# Side-chain swaps in a minibinder against an integrase domain

The starting design was a 90-residue, four-helix minibinder set against an integrase SAM-like N-terminal domain-containing protein from Pseudoalteromonas.

Target sequence: MKSPFLLMLQEQMYLRRYAKRTIEAYLKWTAAFIRFNYMQHPTTMGDREVELSLNHLVNEQNVAQGTQAQALHALCFLYKEVLKKPLSLRLNFTKNQRPRKLPVVLTDGFL

Starting binder: SREELAKYQELLEQPGFEKPVKEYIKAKTIEKKIKILKKMKKDYKKALKKVNKNAKKMPPDKLMIEQNAIKLNLPGIDAILSSLEKKLAQ

This is the structural model for those sequences.
């Protein structure tokens, strides 16, 4: 742990008795979100930045839907419990629905 | 995927501040934790002033990222300080 911001977040999660594995994952997702958005403080960001970050996970990093959902849960926790400024329930972002039978050559509309 | 997340955590790190955070974690008294945080806050403010003095010599995108990285961590220090000082007053 090398960041006072992440140290603060870790301490908030300890107070709420989160499991060690969950704390580690949420710190990583929060750090990734901040870095993706040019190191801006989360209080200057909101729904748009969260949508863009979640879209990037799928579109550029091809993460599974379960992994993307974990990232969303981490950001929902940050904004609701730590920043006291909950995200909108109407976030719009791309979910990963990879083709099951097609090679990398084609993507058709039935995915 | 966990390996990718570890890389992002490193990107929030400010050079020269790894040791103070480790010392904070190891400190056994509230007073020692407060002392470490107050020094760290002073050093972050000094680092921001140094970056601002050198702004003309840096690419604009690098300058913005370095300024934001320093600014991001100051509220985190203040939040921990406020909590510890409240506990000490009890």
């Amino acid at each position: 742990m090398k960041s006072p911001f992440l140290l603060m977040l870790q301490e908030q999660m300890y107070l709420r008795r989160y499991a060690k594995r969950t704390i580690e994952a949420y710190l990583k997702w929060t750090a990734a979100f901040i870095r993706f958005n040019y190191m801006q403080h989360p209080t200057t960001m909101g729904d748009r930045e969260v949508e863009l970050s979640l879209n990037h996970l799928v579109n550029e990093q091809n993460v599974a839907q379960g992994t993307q959902a974990q990232a969303l849960h981490a950001l929902c926790f940050l904004y609701k419990e730590v920043l006291k400024k909950p995200l909108s329930l109407r976030l719009n972002f791309t979910k990963n629905q990879r083709p099951r039978k097609l090679p990398v050559v084609l993507t058709d509309g039935f995915l | 995927s966990r390996e990718e997340l570890a890389k992002y955590q490193e990107l929030l790190e400010q050079p020269g501040f790894e040791k103070p955070v480790k010392e904070y974690i190891k400190a056994k008294t509230i007073e020692k934790k407060i002392k470490i945080l107050k020094k760290m806050k002073k050093d972050y403010k000094k680092a921001l002033k140094k970056v601002n003095k050198n702004a003309k010599k840096m690419p604009p995108d690098k300058l913005m990222i370095e300024q934001n990285a320093i600014k991001l961590n100051l509220p985190g220090i203040d939040a921990i300080l406020s909590s510890l000082e409240k506990k000490l007053a009890q």

The binder's second, third and fourth helices gathered around the target's N-terminal stretch, from Met1 to Glu11. The fourth helix and the loop after the first also covered a neighbouring target patch that included Ile34 and Met39. All structures were computer models, and every effect on binding was predicted from them rather than measured.

Each variant was built from the best design so far, called the reference, and ranked against it. Swaps always name binder residues.

## 1. p.Leu12Phe

Binder Leu12 reached from a loop to target Leu6, Ala31, Ile34 and Met39. Swapping it for phenylalanine was predicted to improve binding greatly, and this variant became the reference.

The ring kept those partners and added target Ser3, while binder Leu11 picked up target Met39. A larger hydrophobic side chain probably filled this mostly nonpolar patch more completely.

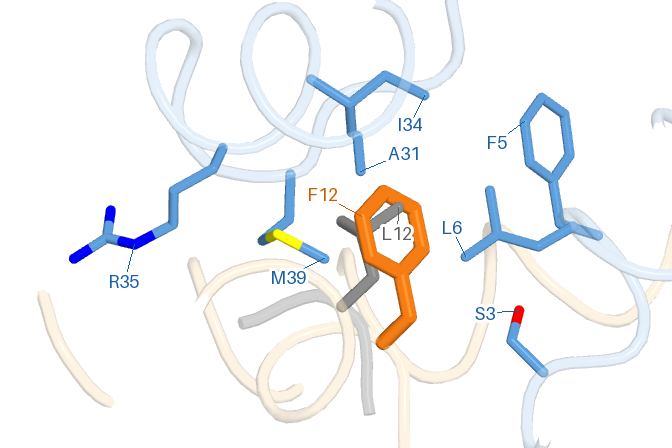
The p.Leu12Phe swap near target Leu6, Ala31, Ile34 and Met39, with the old side chain gray, the new one orange and target residues blue. Dashes in these pictures mark polar contacts in a single prediction; the description keeps to bonds found in a majority of the models.

## 2. p.Glu10Asp and p.Ile80Leu

Binder Glu10 had no lasting contact, while Ile80, on the fourth helix, lay against target Leu7 and Met8. Together the swaps were expected to help, and both were carried forward.

Asp10 stayed unengaged, but Leu80 also reached target Glu11. Leucine branches farther from the backbone and may have fitted better, although neither swap was tested alone.

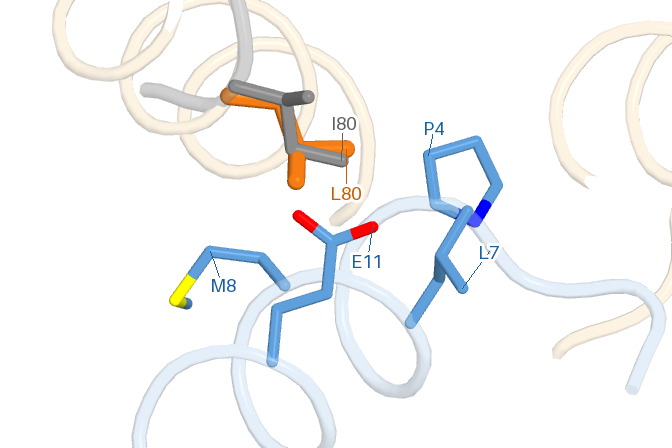
The p.Ile80Leu swap beside target Leu7, Met8 and Glu11.

## 3. p.Glu18Asp and p.Leu80Trp

Binder Glu18 touched target Lys2, and Leu80 met target Leu7, Met8 and Glu11. This pair was predicted to diminish binding sharply.

Asp18 stayed against target Lys2, but both Trp80 and binder Tyr24 lost target Glu11. The bulky indole may have disturbed that corner, including the tyrosine's hydrogen bond, though the shorter acid could also have contributed.

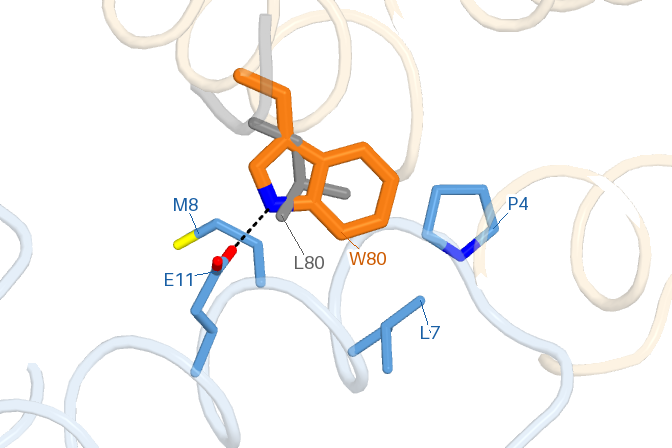
The p.Leu80Trp swap with target Leu7, Met8 and Glu11.

## 4. p.Glu13Ala and p.Ile25Tyr

In the binder's loop, Glu13 formed a salt bridge with target Lys2; on its second helix, Ile25 only grazed target Leu7. The combination was expected to hurt.

Tyr25 touched target Met1 and Leu7 and hydrogen-bonded to target Gln10, while Ala13 kept its contact without the salt bridge. Losing the charge pair may have outweighed the tyrosine's gains.

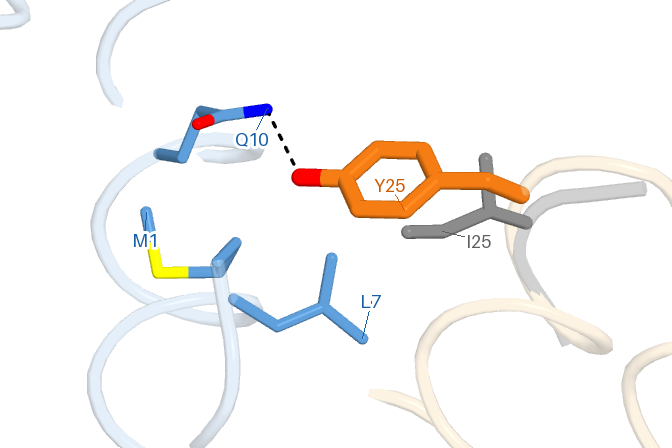
The p.Ile25Tyr swap among target Met1, Leu7 and Gln10.

## 5. p.Val21Asp

Val21, on the binder's second helix, rested on target Met1 and Lys2. Aspartate here was predicted to impair binding severely.

Asp21 kept only target Lys2, the binder shifted, and its Phe12 left target Ile34 and Met39. Even beside a lysine, partly burying a carboxylate probably cost more than it returned.

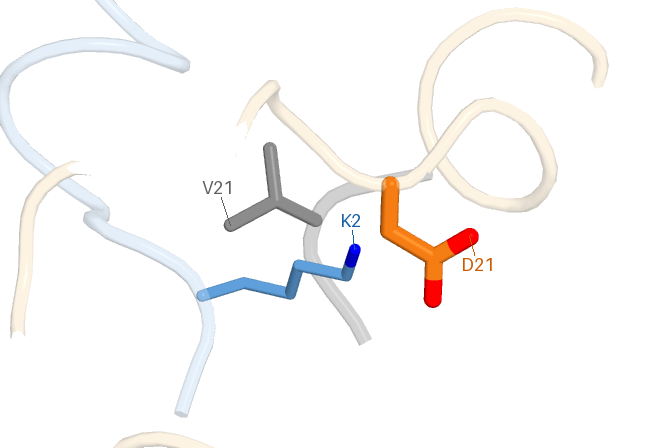
The p.Val21Asp swap near target Lys2, with the old binder overlaid on the new pose.

## 6. p.Met64Val and p.Leu72Phe

Along the binder's fourth helix, Met64 touched target Tyr38, and Leu72 nestled among target Phe5, Ile34 and His41. These swaps were expected to hurt badly.

Val64 had no stable partner, Phe72 lost target Ile34, and the binder settled differently. The ring may have been too large for the leucine's niche, though its effect was not isolated.

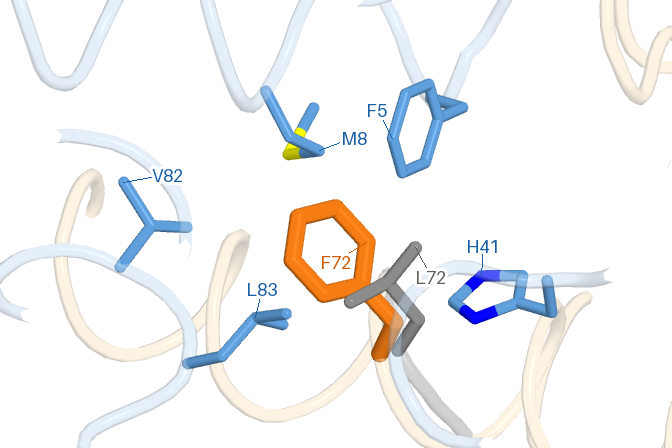
The p.Leu72Phe swap near target Phe5 and His41, with the old binder overlaid on the new pose.

## 7. p.Ile65Val and p.Asn73His

Binder Ile65 leaned on target Tyr38. Asn73 touched target Pro4 and hydrogen-bonded to target Ser3 and the backbone of target Phe5. Changing both was predicted to diminish binding greatly.

Val65 only brushed the target, and His73 kept the Ser3 bond but lost the backbone one. An imidazole may have fitted poorly so near the target's main chain, with reduced packing at position 65 possibly adding to the cost.

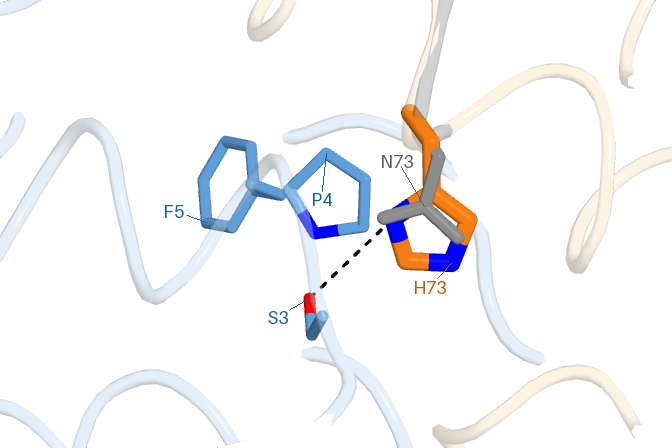
The p.Asn73His swap against target Ser3, Pro4 and Phe5.

## 8. p.Lys7His

Lys7, on the binder's first helix, made glancing contact with target Arg35. Histidine left predicted binding about the same, so the reference stood.

His7 found no regular partner, suggesting that the original contact had contributed little.

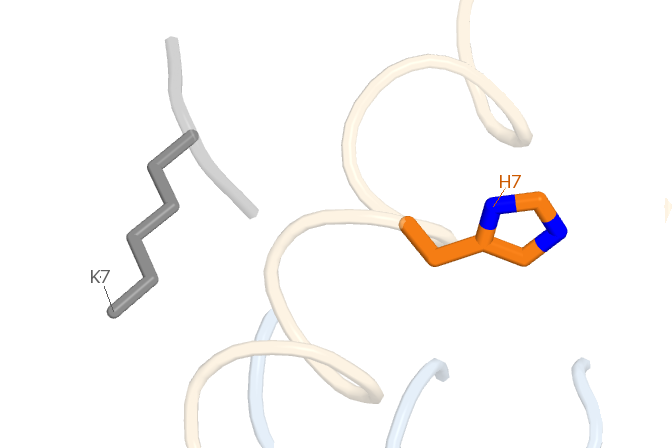
The p.Lys7His swap, with the old binder overlaid on the new pose and no target residue close enough to draw.

## 9. p.Leu5Met and p.Tyr24Arg

Binder Leu5 skimmed target Lys28, while Tyr24 lay across target Leu7 and Glu11 and hydrogen-bonded to the latter. The two swaps were predicted to impair binding.

Neither new residue held a contact, and binder Glu18 lost target Lys2. The tyrosine had more to lose, making its removal the likelier cause, but this variant could not separate the two.

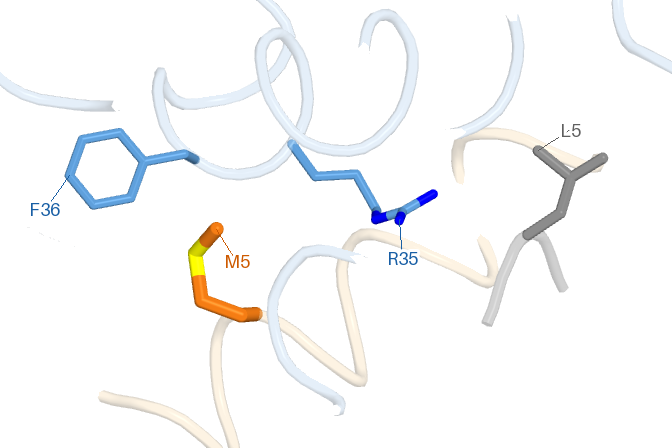
The p.Leu5Met swap near target Arg35 and Phe36, with the old binder overlaid on the new pose.

## 10. p.Asn68His

From the binder's fourth helix, Asn68 hydrogen-bonded to the backbone of target Tyr38 and touched target Met39. Histidine was expected to hurt considerably.

His68 retained both interactions and added target Gln40, while binder Ile65 lost target Tyr38. The ring may have crowded its surroundings, but the contacts did not readily explain so large an effect.

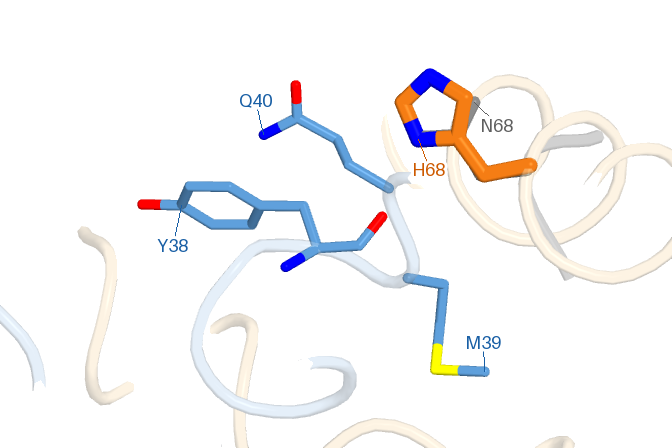
The p.Asn68His swap beside target Tyr38, Met39 and Gln40.

## 11. p.Asn68Phe and p.Ile77Trp

Aromatic rings replaced binder Asn68, bonded to the target's Tyr38 backbone, and Ile77, which sat on target Pro4. The result was predicted to impair binding heavily.

Both rings touched additional target residues, but the backbone bond vanished and the binder moved, taking Phe12 off target Met39. The added bulk probably could not be accommodated in the original arrangement.

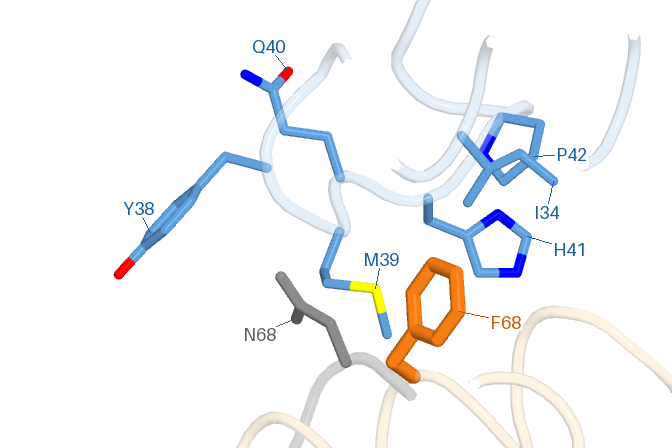
The p.Asn68Phe swap among target Ile34, Tyr38, Met39, Gln40 and His41.

## 12. p.Met64Lys, p.Asn73Asp and p.Pro75Ser

On the binder's fourth helix, Met64 contacted target Tyr38, Asn73 bonded to target Ser3 and the Phe5 backbone, and Pro75 touched target His41. The trio was predicted to boost binding, and all three swaps entered the reference.

Asp73 preserved both hydrogen bonds, and Ser75 formed one with target His41. Lys64 made no lasting contact, while binder Ile65 gained target Met39. Aspartate often suits the exposed backbone NH groups at the start of a helix, as on the target here, and removing proline may have steadied the binder's own helix. No single swap could be credited.

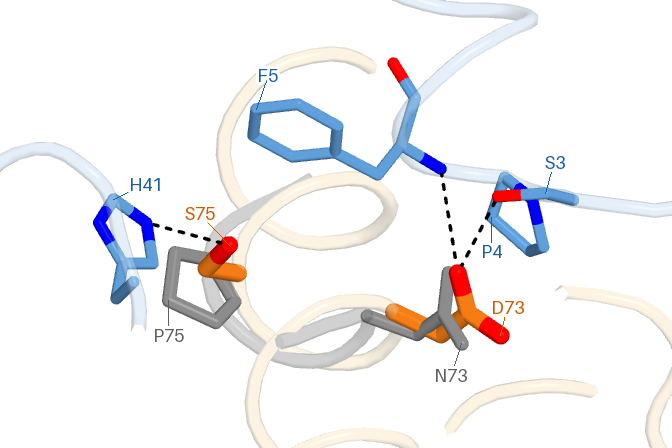
The p.Asn73Asp and p.Pro75Ser swaps with target Ser3, Pro4, Phe5 and His41.

## 13. p.Arg2Pro and p.Asp73Ser

Binder Arg2 had no regular partner, whereas Asp73 bonded to target Ser3 and the Phe5 backbone. Predicted binding was essentially unchanged, and neither swap was kept.

Ser73 touched only target Pro4, but Pro2 reached target Tyr38 and binder Glu3 bonded to target His56. Either such gains offset the lost hydrogen bonds, or those bonds mattered less than they appeared to.

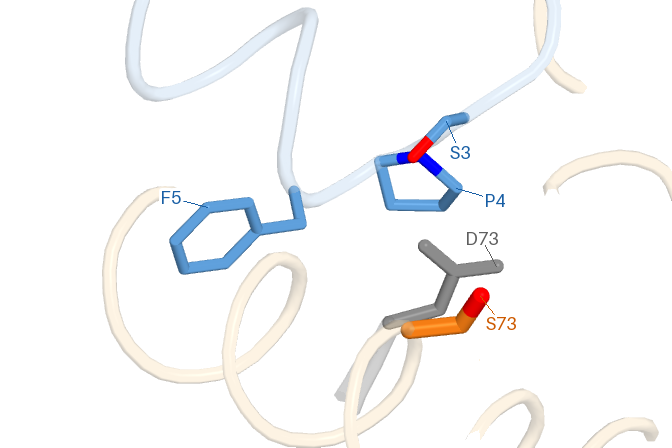
The p.Asp73Ser swap next to target Ser3, Pro4 and Phe5.

## 14. p.Lys7Asn

In the current reference, binder Lys7 rested against target Arg35. Asparagine was expected to make little difference and was not adopted.

The contact disappeared, as it had with histidine. A touch between two positively charged side chains probably offered little.

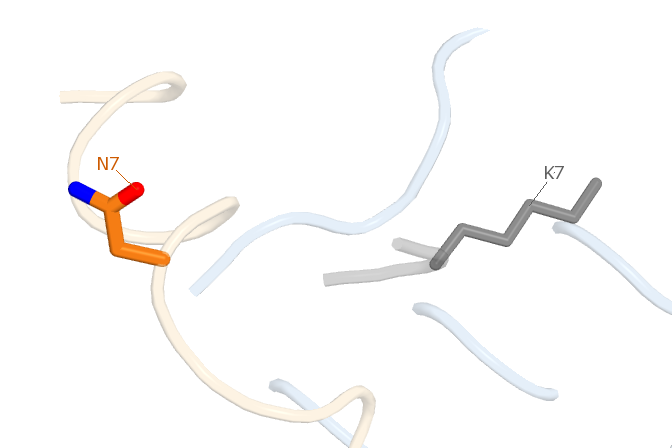
The p.Lys7Asn swap, with the old binder overlaid on the new pose and no target residue near enough to show.

## 15. p.Tyr24Arg

This time binder Tyr24, the partner of target Leu7 and Glu11, was replaced alone. Arginine was predicted to diminish binding.

Although it might have paired with the glutamate, Arg24 held no contact, and the binder repositioned. The site seemed to prefer tyrosine's combination of a ring for packing and a hydroxyl for hydrogen bonding.

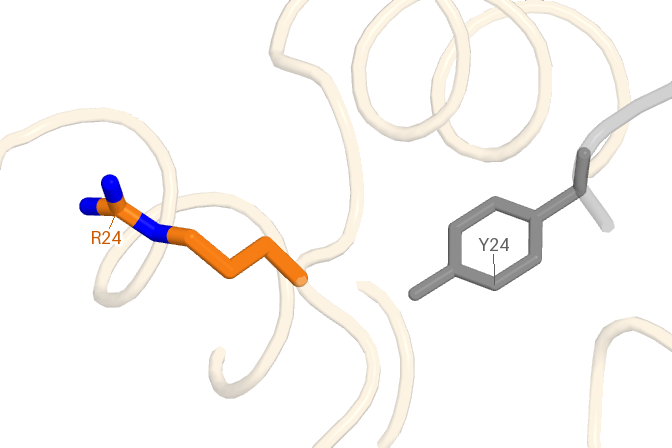
The p.Tyr24Arg swap, with the old binder overlaid on the new pose and no target residue within drawing range.

## 16. p.Glu3Lys

Glu3, near the binder's N terminus, had no persistent target contact. Reversing its charge was expected neither to help nor to hurt, and the reference stayed.

Lys3 formed a salt bridge with target Glu60. At the interface's edge, such a pair may only just repay the cost of displacing water and ordering flexible side chains.

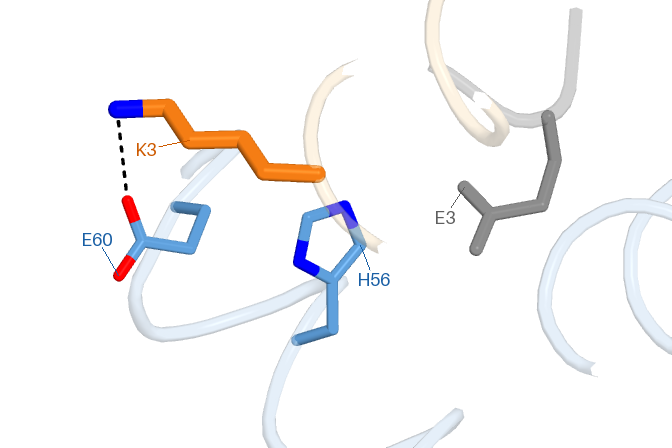
The p.Glu3Lys swap near target His56 and Glu60, with the old binder overlaid on the new pose.

## 17. p.Tyr24Lys and p.Asp73Val

Binder Tyr24 hydrogen-bonded to target Glu11, and Asp73 to target Ser3 and the Phe5 backbone. Replacing both was predicted to impair binding drastically.

The complex could not be modelled reliably, so its new contacts remained unknown. Removing an aromatic contact and polar interactions at two sites at once was a plausible cause.

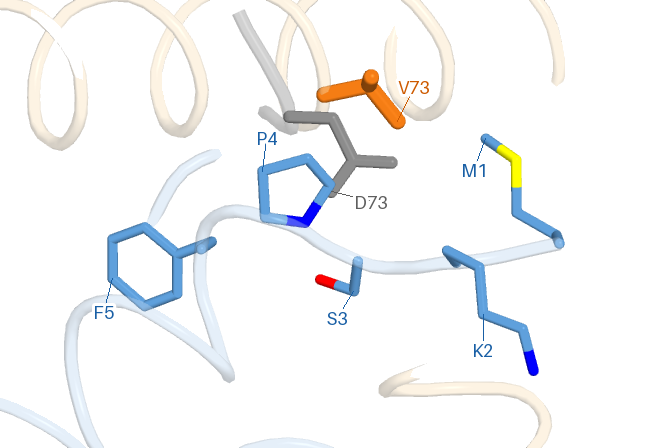
The p.Asp73Val swap with target residues Met1 through Phe5.

## 18. p.Asn68Trp and p.Asp73Leu

Binder Asn68 and Asp73 both bonded to the target's backbone, at Tyr38 and Phe5 respectively. These hydrophobic replacements were expected to hurt severely.

Trp68 met target Ile34, Tyr38 and Met45, and Leu73 met target Pro4 and Phe5, but neither formed a hydrogen bond. The binder shifted and lost its Glu13 salt bridge. Nonpolar bulk probably suited these polar backbone sites poorly.

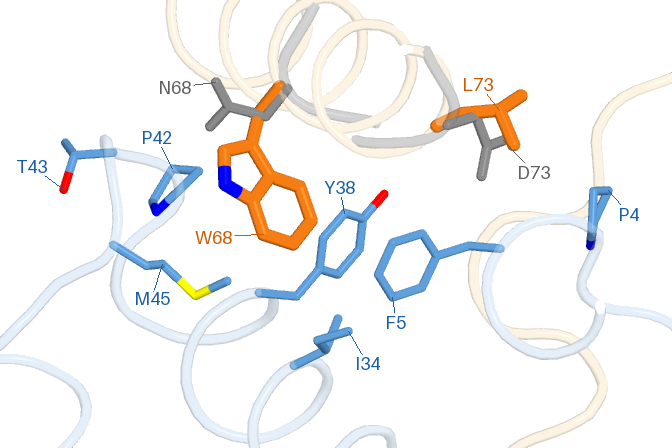
The p.Asn68Trp and p.Asp73Leu swaps near target Pro4, Phe5, Ile34, Tyr38 and Met45, with the old binder overlaid on the new pose.

## The top-ranked design and what the target favors

Variant 12 was the best overall, with a confidently modelled interface and predicted binding far better than the start's. It carried p.Glu10Asp, p.Leu12Phe, p.Met64Lys, p.Asn73Asp, p.Pro75Ser and p.Ile80Leu.

Final binder: SREELAKYQDLFEQPGFEKPVKEYIKAKTIEKKIKILKKMKKDYKKALKKVNKNAKKMPPDKLKIEQNAIKLDLSGIDALLSSLEKKLAQ

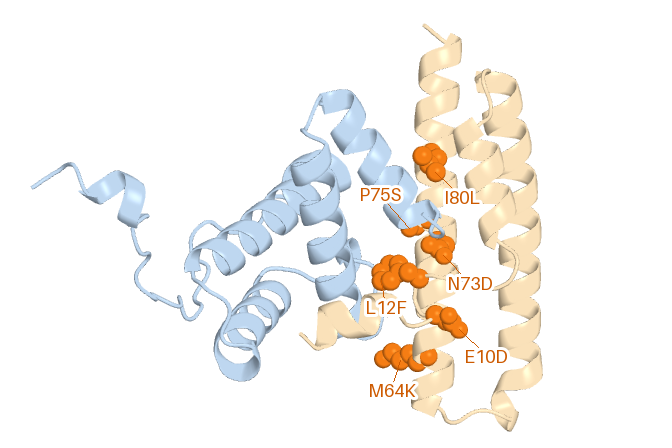
The final complex, with the target pale blue, the binder pale orange and side chains that differ from the start as orange spheres.

The predictions favored hydrophobic side chains matched in size to their sites. The clearest case was binder Phe12, on the target patch formed by Leu6, Ala31, Ile34 and Met39. Elsewhere, the best binder used moderate aliphatic residues: Val21, Ile77 and Leu80 along the target's N-terminal stretch, and Leu72 between target Phe5, Ile34 and His41.

Around this core, they favored well-placed polar groups: binder Tyr24 at target Glu11, Asn68 at the target's Tyr38 backbone, and a small polar residue such as Asp73 at target Ser3. Binder Glu13 beside target Lys2 and Ser75 beside target His41 were supported only by combined swaps. Binder positions 3 and 7 tolerated the changes tried.

The predictions argued against aspartate at binder position 21, a basic residue at 24 and a ring at 68. Variants with aromatics at 72, 77 or 80, or with histidine or a hydrophobic residue at 73, also ranked far lower, though each carried a second swap.